# Side-chain swaps in a minibinder against the molybdopterin synthase sulfur carrier subunit

The target is the molybdopterin synthase sulfur carrier subunit from Chitinophagaceae.

Target sequence: MQSFFRVKGQMMETTILFFGQLTDITGKSSIVFDTTGIQDTDQLKEKLYETYPALRNSKYIIAIDKELIAQAGKIKPGATIAFLPPFSGG

Starting binder: SRREDAKQLINLVMFVSPDPELARKIARGLENGGGTEEELEKLFEELVKQAAKVQGMTKRQEETLLDIMKNALKKIFQ

Predicted structure:
Amino acid sequence: MQSFFRVKGQMMETTILFFGQLTDITGKSSIVFDTTGIQDTDQLKEKLYETYPALRNSKYIIAIDKELIAQAGKIKPGATIAFLPPFSGG
Amino acid sequence: SRREDAKQLINLVMFVSPDPELARKIARGLENGGGTEEELEKLFEELVKQAAKVQGMTKRQEETLLDIMKNALKKIFQ
């Protein structure tokens, strides 16, 4: 009898960097997130809010592969995404 | 346009900077005729250094933030 194996087609993972106070919400400066089926940053945000609800109430802007976006941007395989809050030091 | 790209970068700088005086200096440099790309890159290096100290950034975070700023600047000076 042959062992089961999982066919791993079309899996997509995205590296996400969190800056400033956002790391207090996520507990991490960087995560690898399953973005299979996620096409843009608006969809990414909603999926992240399921795991990190407090992020929904946070102020931030987004960069994809070190390029700032003003509106939702497409997410390609292997992308790196940065969430940039105000860096208030007081 | 360059003017719109400059406004967007100014808004980013004002949004993220831990130092309002440095942010205003960068904003003046981004206006037409205010500064060169090289001068502004040096100011972004200072902004990122200050942010990294205040926020305790990893080296990867610091380098990524600087690259984000530099890439936005290159779009303005194209």

Every structure and change in binding described here is predicted, not measured.

## Q55D+M57Y

According to the prediction, Q55D+M57Y makes the binder better at holding the target. On the binder's helix 3, Asp55 rests against target Phe87, as glutamine did. In the following loop, Tyr57 keeps methionine's contact with target Phe19 but leaves Phe87, which binder Val54 now meets. Aromatic packing on Phe19 may help, but neither swap can be credited alone. Both carry forward into the reference, the design each new variant is built on and compared with.

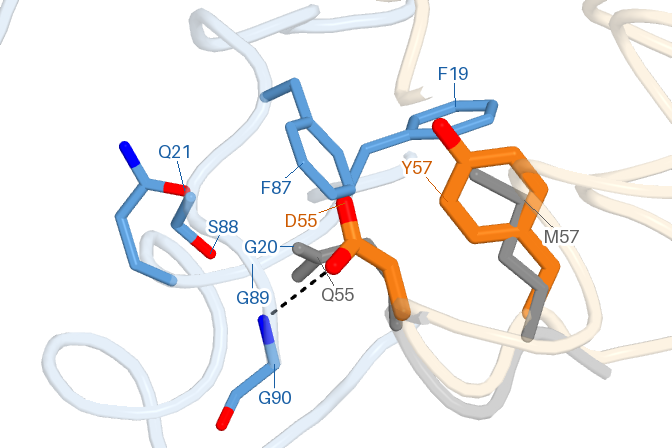
Q55D+M57Y near target Phe19 and Phe87 to Gly90, with old side chains gray, new ones orange and target residues blue. The close-ups each come from a single predicted structure, whose polar contacts are dashed; the text goes by what most predictions agree on, which may be fewer bonds.

## V16T

If V16T is introduced, the predicted verdict for binding is improvement. Threonine resembles valine in shape but carries a hydroxyl. At this helix 1 position, both only graze target Pro85 and Phe87, so the contacts do not explain the gain. V16T joins the reference.

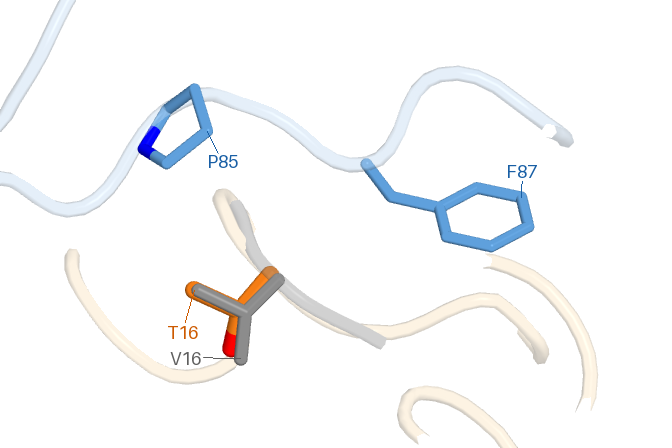
V16T beside target Pro85 and Phe87.

## V54R

The computed consequence of V54R is greatly weakened binding. Val54, on helix 3, nestles against Phe87 and Gly89 in the target's C-terminal tail, whereas arginine finds no lasting partner. Binder Phe15 also loses target Lys59, Tyr60 and Ile61. A long, charged side chain seems a poor substitute for a compact nonpolar one here, and Val54 stays.

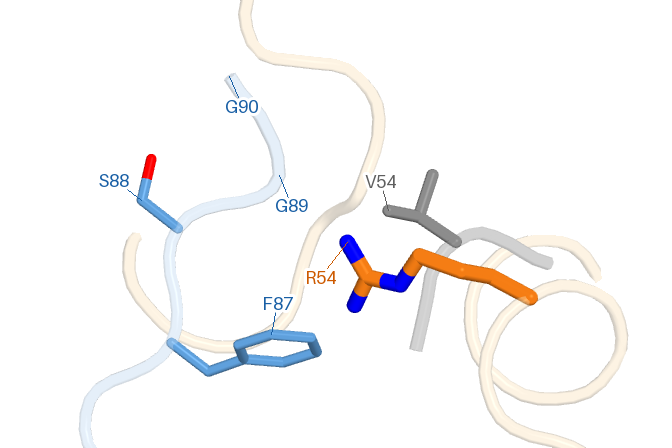
V54R beside target Phe87 to Gly90.

## T64F

With T64F, predicted affinity stays about where it is. Thr64, on helix 4, touches target Leu17 and Phe19. The larger ring keeps Leu17, gives up Phe19 and reaches Asp65, Lys66, Thr80 and Ala82. There is evidently room, but a wider footprint need not be a better one. The reference is unchanged.

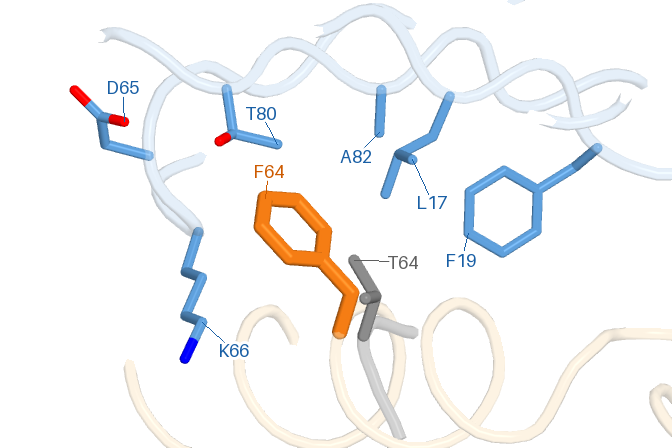
T64F among target Leu17, Phe19, Asp65, Lys66, Thr80 and Ala82.

## F15V

In the model, F15V destabilizes the complex. From helix 1, Phe15 spans target Lys59, Tyr60, Ile61, Pro85 and Pro86, and its backbone hydrogen-bonds to that of Phe87. Valine touches only Pro85 and Phe87, and the backbone bond disappears. The ring probably both fills this surface and helps position the target's tail, so it is kept.

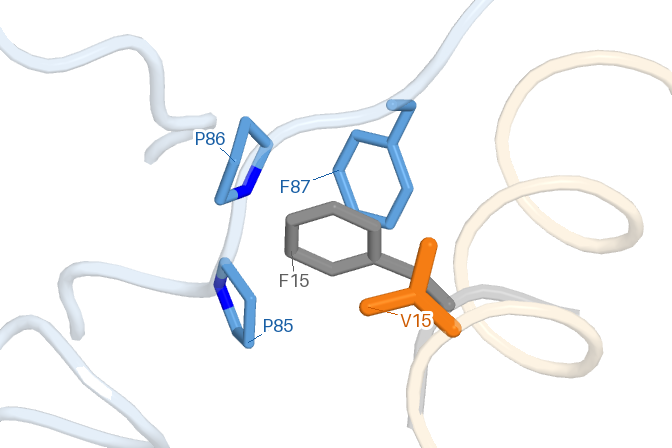
F15V near target Pro85, Pro86 and Phe87, with the old binder laid onto the new pose.

## T58N

T58N is predicted to leave the binder no better or worse at holding the target. Thr58, in the loop before helix 4, hardly reaches target Ser29. Asparagine hydrogen-bonds to it, while binder Leu65 loses target Phe19. The changes may cancel, or the new bond may offer little over a bond to water. Thr58 remains.

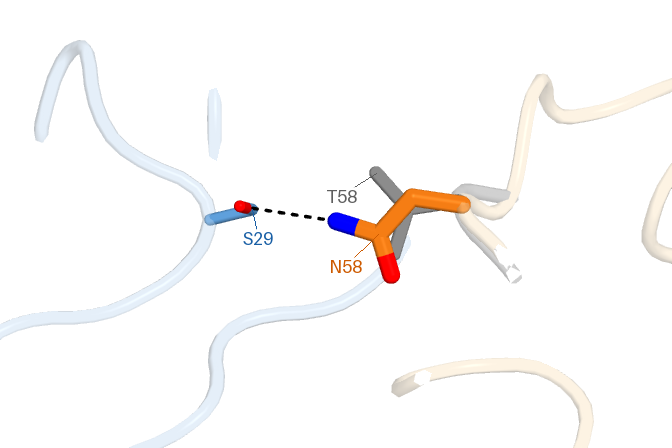
T58N beside target Ser29.

## P18F

If P18F is introduced, the computed verdict is severe impairment. Pro18, in the loop after helix 1, lies against target Phe87, but phenylalanine makes no stable contact. Binder Gln8 loses its hydrogen bond to target Ile69, and binder Leu12 leaves target Leu68. Proline restricts the backbone, so replacing it may disturb how the whole helix sits. The swap is dropped.

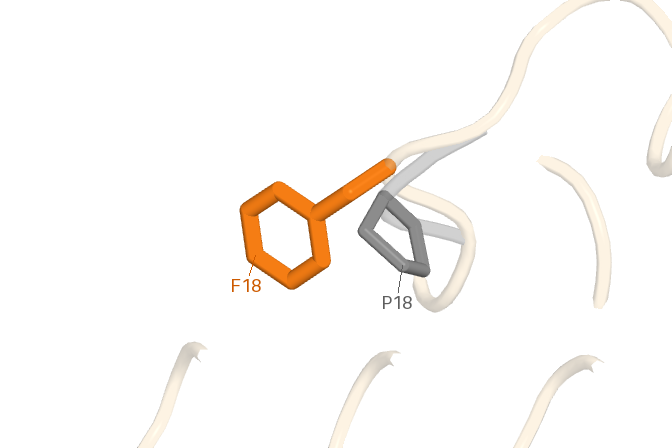
P18F, with the old binder laid onto the new pose and no target residue near enough to draw.

## Q8W+D55Q

The expected consequence of Q8W+D55Q is much weaker binding. Gln8, on helix 1, touches target Leu68 and hydrogen-bonds to the Ile69 backbone; tryptophan meets Ile61 instead. In the current reference, Asp55 touches target Phe87 and hydrogen-bonds to Ser88 and the backbones of Gly89 and Gly90. Restoring glutamine leaves no persistent contact there. Polar anchors vanish at both sites, so either swap could be responsible, and neither is kept.

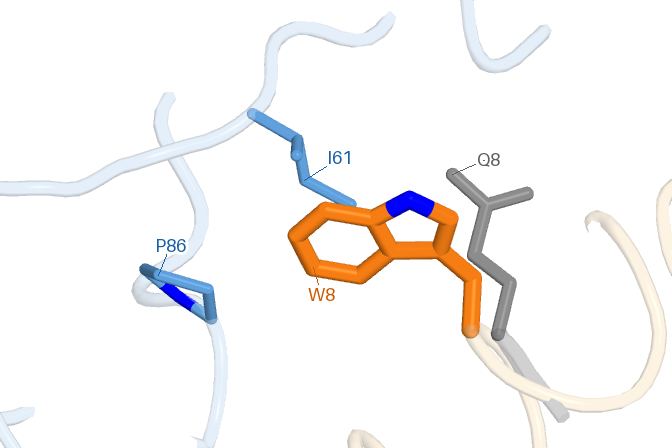
Q8W near target Ile61 and Pro86, with the old binder laid onto the new pose.

## Q61E+A72T

With Q61E+A72T, predicted affinity falls sharply. Both positions lie on helix 4. Gln61 touches target Phe19 and hydrogen-bonds to the Phe18 backbone. Glutamate, charged and lacking the amide's donor group, keeps Phe19 but bonds to Ser29 instead. Thr72, like alanine, just brushes target Leu68. Farther away, binder Phe15 loses target Lys59 to Ile61. The change at 61 is the more visible, but it is not isolated. The pair is discarded.

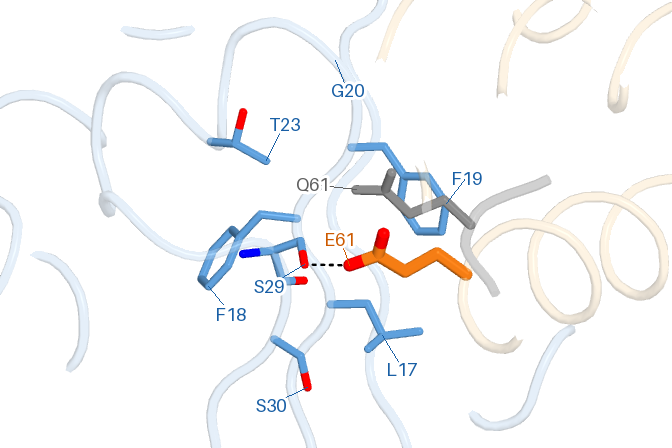
Q61E near target Phe18, Phe19 and Ser29.

## L12V

The modelled outcome of L12V is a less stable complex. Leu12 extends from helix 1 into a hydrophobic patch formed by target Ile61, Leu68 and Leu84. The shorter valine reaches only Leu68, and nearby binder Phe15 loses its backbone bond to target Phe87. Reach appears to matter along with hydrophobicity, and Leu12 stays.

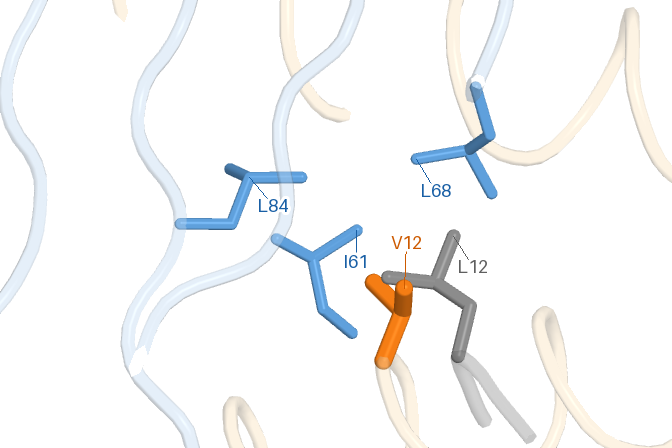
L12V facing target Ile61, Leu68 and Leu84.

## D55S+Q61F

According to the prediction, D55S+Q61F holds the target about as well as the reference does. Ser55 replaces aspartate's network with a bond to the backbone of target Ser88. Phe61 gives up the bond to target Phe18 but lies against Phe19 and Pro85. Meanwhile, binder Arg60 leaves target Leu17 and hydrogen-bonds to the Phe18 and Ser29 backbones, which may compensate. Neither Asp55 nor Gln61 is therefore indispensable, though with no gain the reference keeps both.

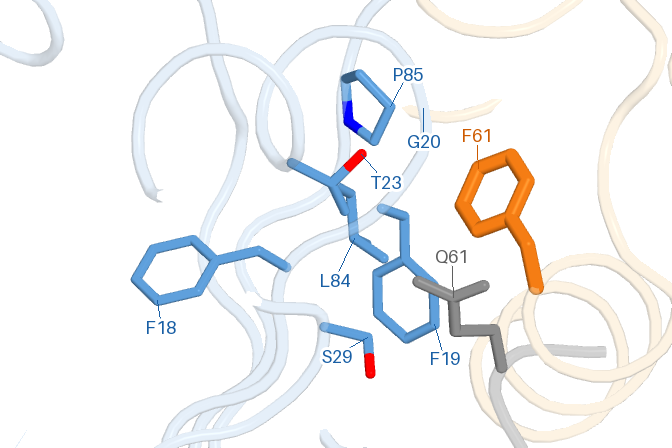
Q61F near target Phe18, Phe19 and Pro85.

## P18H

If P18H is introduced, binding is expected to suffer. Histidine fails to keep proline's contact with target Phe87, and the binder shifts on the target. As with P18F, binder Gln8 and Leu12 lose target Ile69 and Leu68, respectively. Similar losses with polar and nonpolar rings suggest that proline's own shape and rigidity matter. Pro18 is retained.

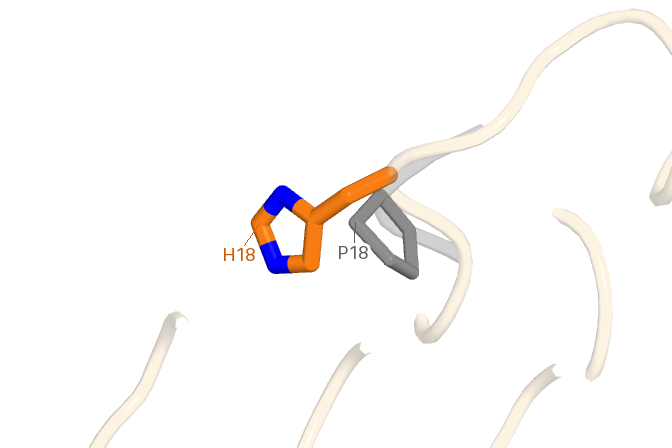
P18H, with the old binder laid onto the new pose and no target residue within drawing range.

## I68R

The predicted consequence of I68R is drastically weakened binding. Ile68, on helix 4, fits against target Ala63, Lys66 and Leu68. With arginine, no reliable binding arrangement emerges, so its contacts cannot be read. Plausibly, a long cation fits badly on this largely nonpolar patch beside a lysine. The reference stands.

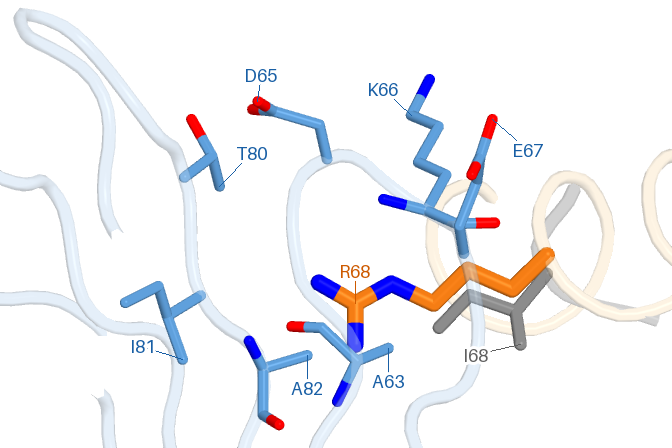
I68R near target Ala63, Lys66 and Glu67, with the variant laid onto the earlier design's pose.

## N11Y+Q61V

With N11Y+Q61V, affinity will probably drop steeply. Asn11, on helix 1, scarcely touches target Ile61, whereas tyrosine settles against Phe87. Val61 keeps target Phe19 but loses the Phe18 backbone bond. The binder moves, and its Leu12 parts from target Leu68. Since D55S+Q61F tolerates losing that Phe18 bond, its absence may not be the whole explanation. The effects cannot be separated, and both swaps are dropped.

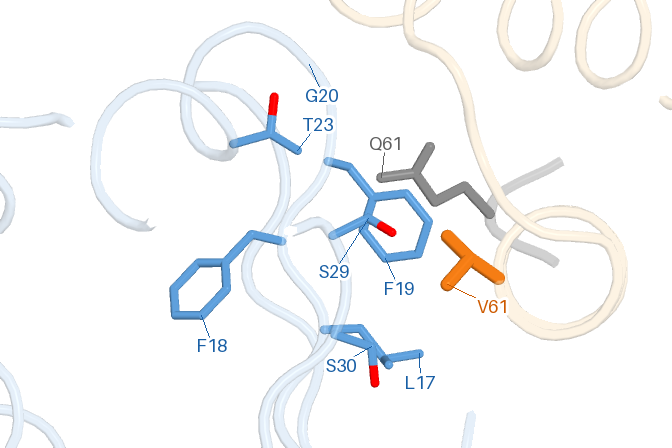
Q61V near target Leu17, Phe18 and Phe19.

## L9H+K75R

In the model, L9H+K75R strongly destabilizes the complex. Leu9, on helix 1, is barely in reach of target Leu68, while histidine contacts Ile61 and Ala70. On helix 4, Arg75 preserves lysine's salt bridge to target Glu67. The binder repositions, pulling its Gln8 and Leu12 off target Leu68. This casts suspicion on His9, although it is not tested alone. Neither swap carries forward.

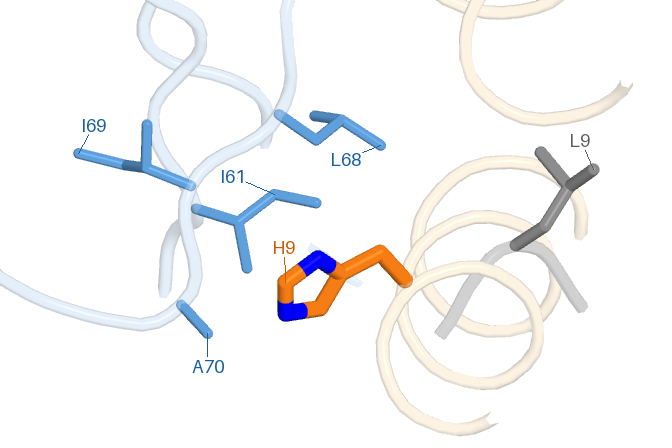
L9H near target Ile61, Leu68 and Ala70, with the old binder laid onto the new pose.

## I68L

According to the prediction, I68L makes the binder much worse at holding the target. Leucine keeps isoleucine's contacts with target Ala63, Lys66 and Leu68 and adds Glu67. Elsewhere, binder Phe15 loses target Lys59 and binder Leu65 loses target Leu84. These modest changes hardly explain so large a loss. Taken with I68R, it suggests the site depends on isoleucine's branching pattern, and Ile68 stays.

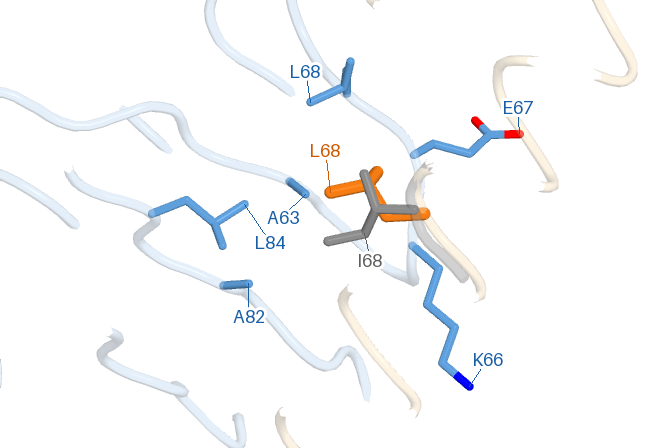
I68L among target Ala63, Lys66, Glu67, Leu68 and Leu84.

## The final design

The best design combines V16T+Q55D+M57Y. It is predicted to bind far better than the starting binder, with a confidently modelled interface.

Final binder: SRREDAKQLINLVMFTSPDPELARKIARGLENGGGTEEELEKLFEELVKQAAKVDGYTKRQEETLLDIMKNALKKIFQ

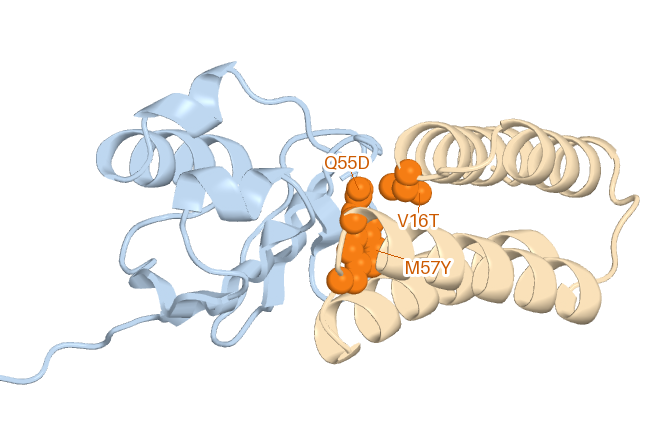
The whole final complex, with the target pale blue, the binder pale orange and side chains that differ from the start as orange spheres.

## What this target wants from a binder

The predictions favor closely fitted nonpolar side chains. On the binder, that means leucine at 12 for target Ile61, Leu68 and Leu84, a large aromatic at 15 spanning target Lys59 to Ile61 and Pro85 to Pro86, and isoleucine at 68 against target Ala63, Lys66 and Leu68. Around target Phe87, they favor binder Pro18 and Val54, with threonine over valine at 16. They also favor Asp55, which bonds to the target's tail, paired with Tyr57 on target Phe19.

Polar contacts complete the modelled interface, although none is tested in isolation. Binder Gln8, Gln61 and Asn71 bond to the backbones of target Ile69, Phe18 and Lys66, respectively, while binder Asp67 and Lys75 form salt bridges with target Lys66 and Glu67. Positions 58 and 64 tolerate the swaps tried, as do 55 and 61 when changed together to serine and phenylalanine.

The predictions argue against shrinking binder residues 12 or 15, replacing Pro18, putting arginine at 54 or 68, and treating leucine as interchangeable with Ile68. New contacts do not appear worthwhile when they come with helix 1 losing its established grip on the target.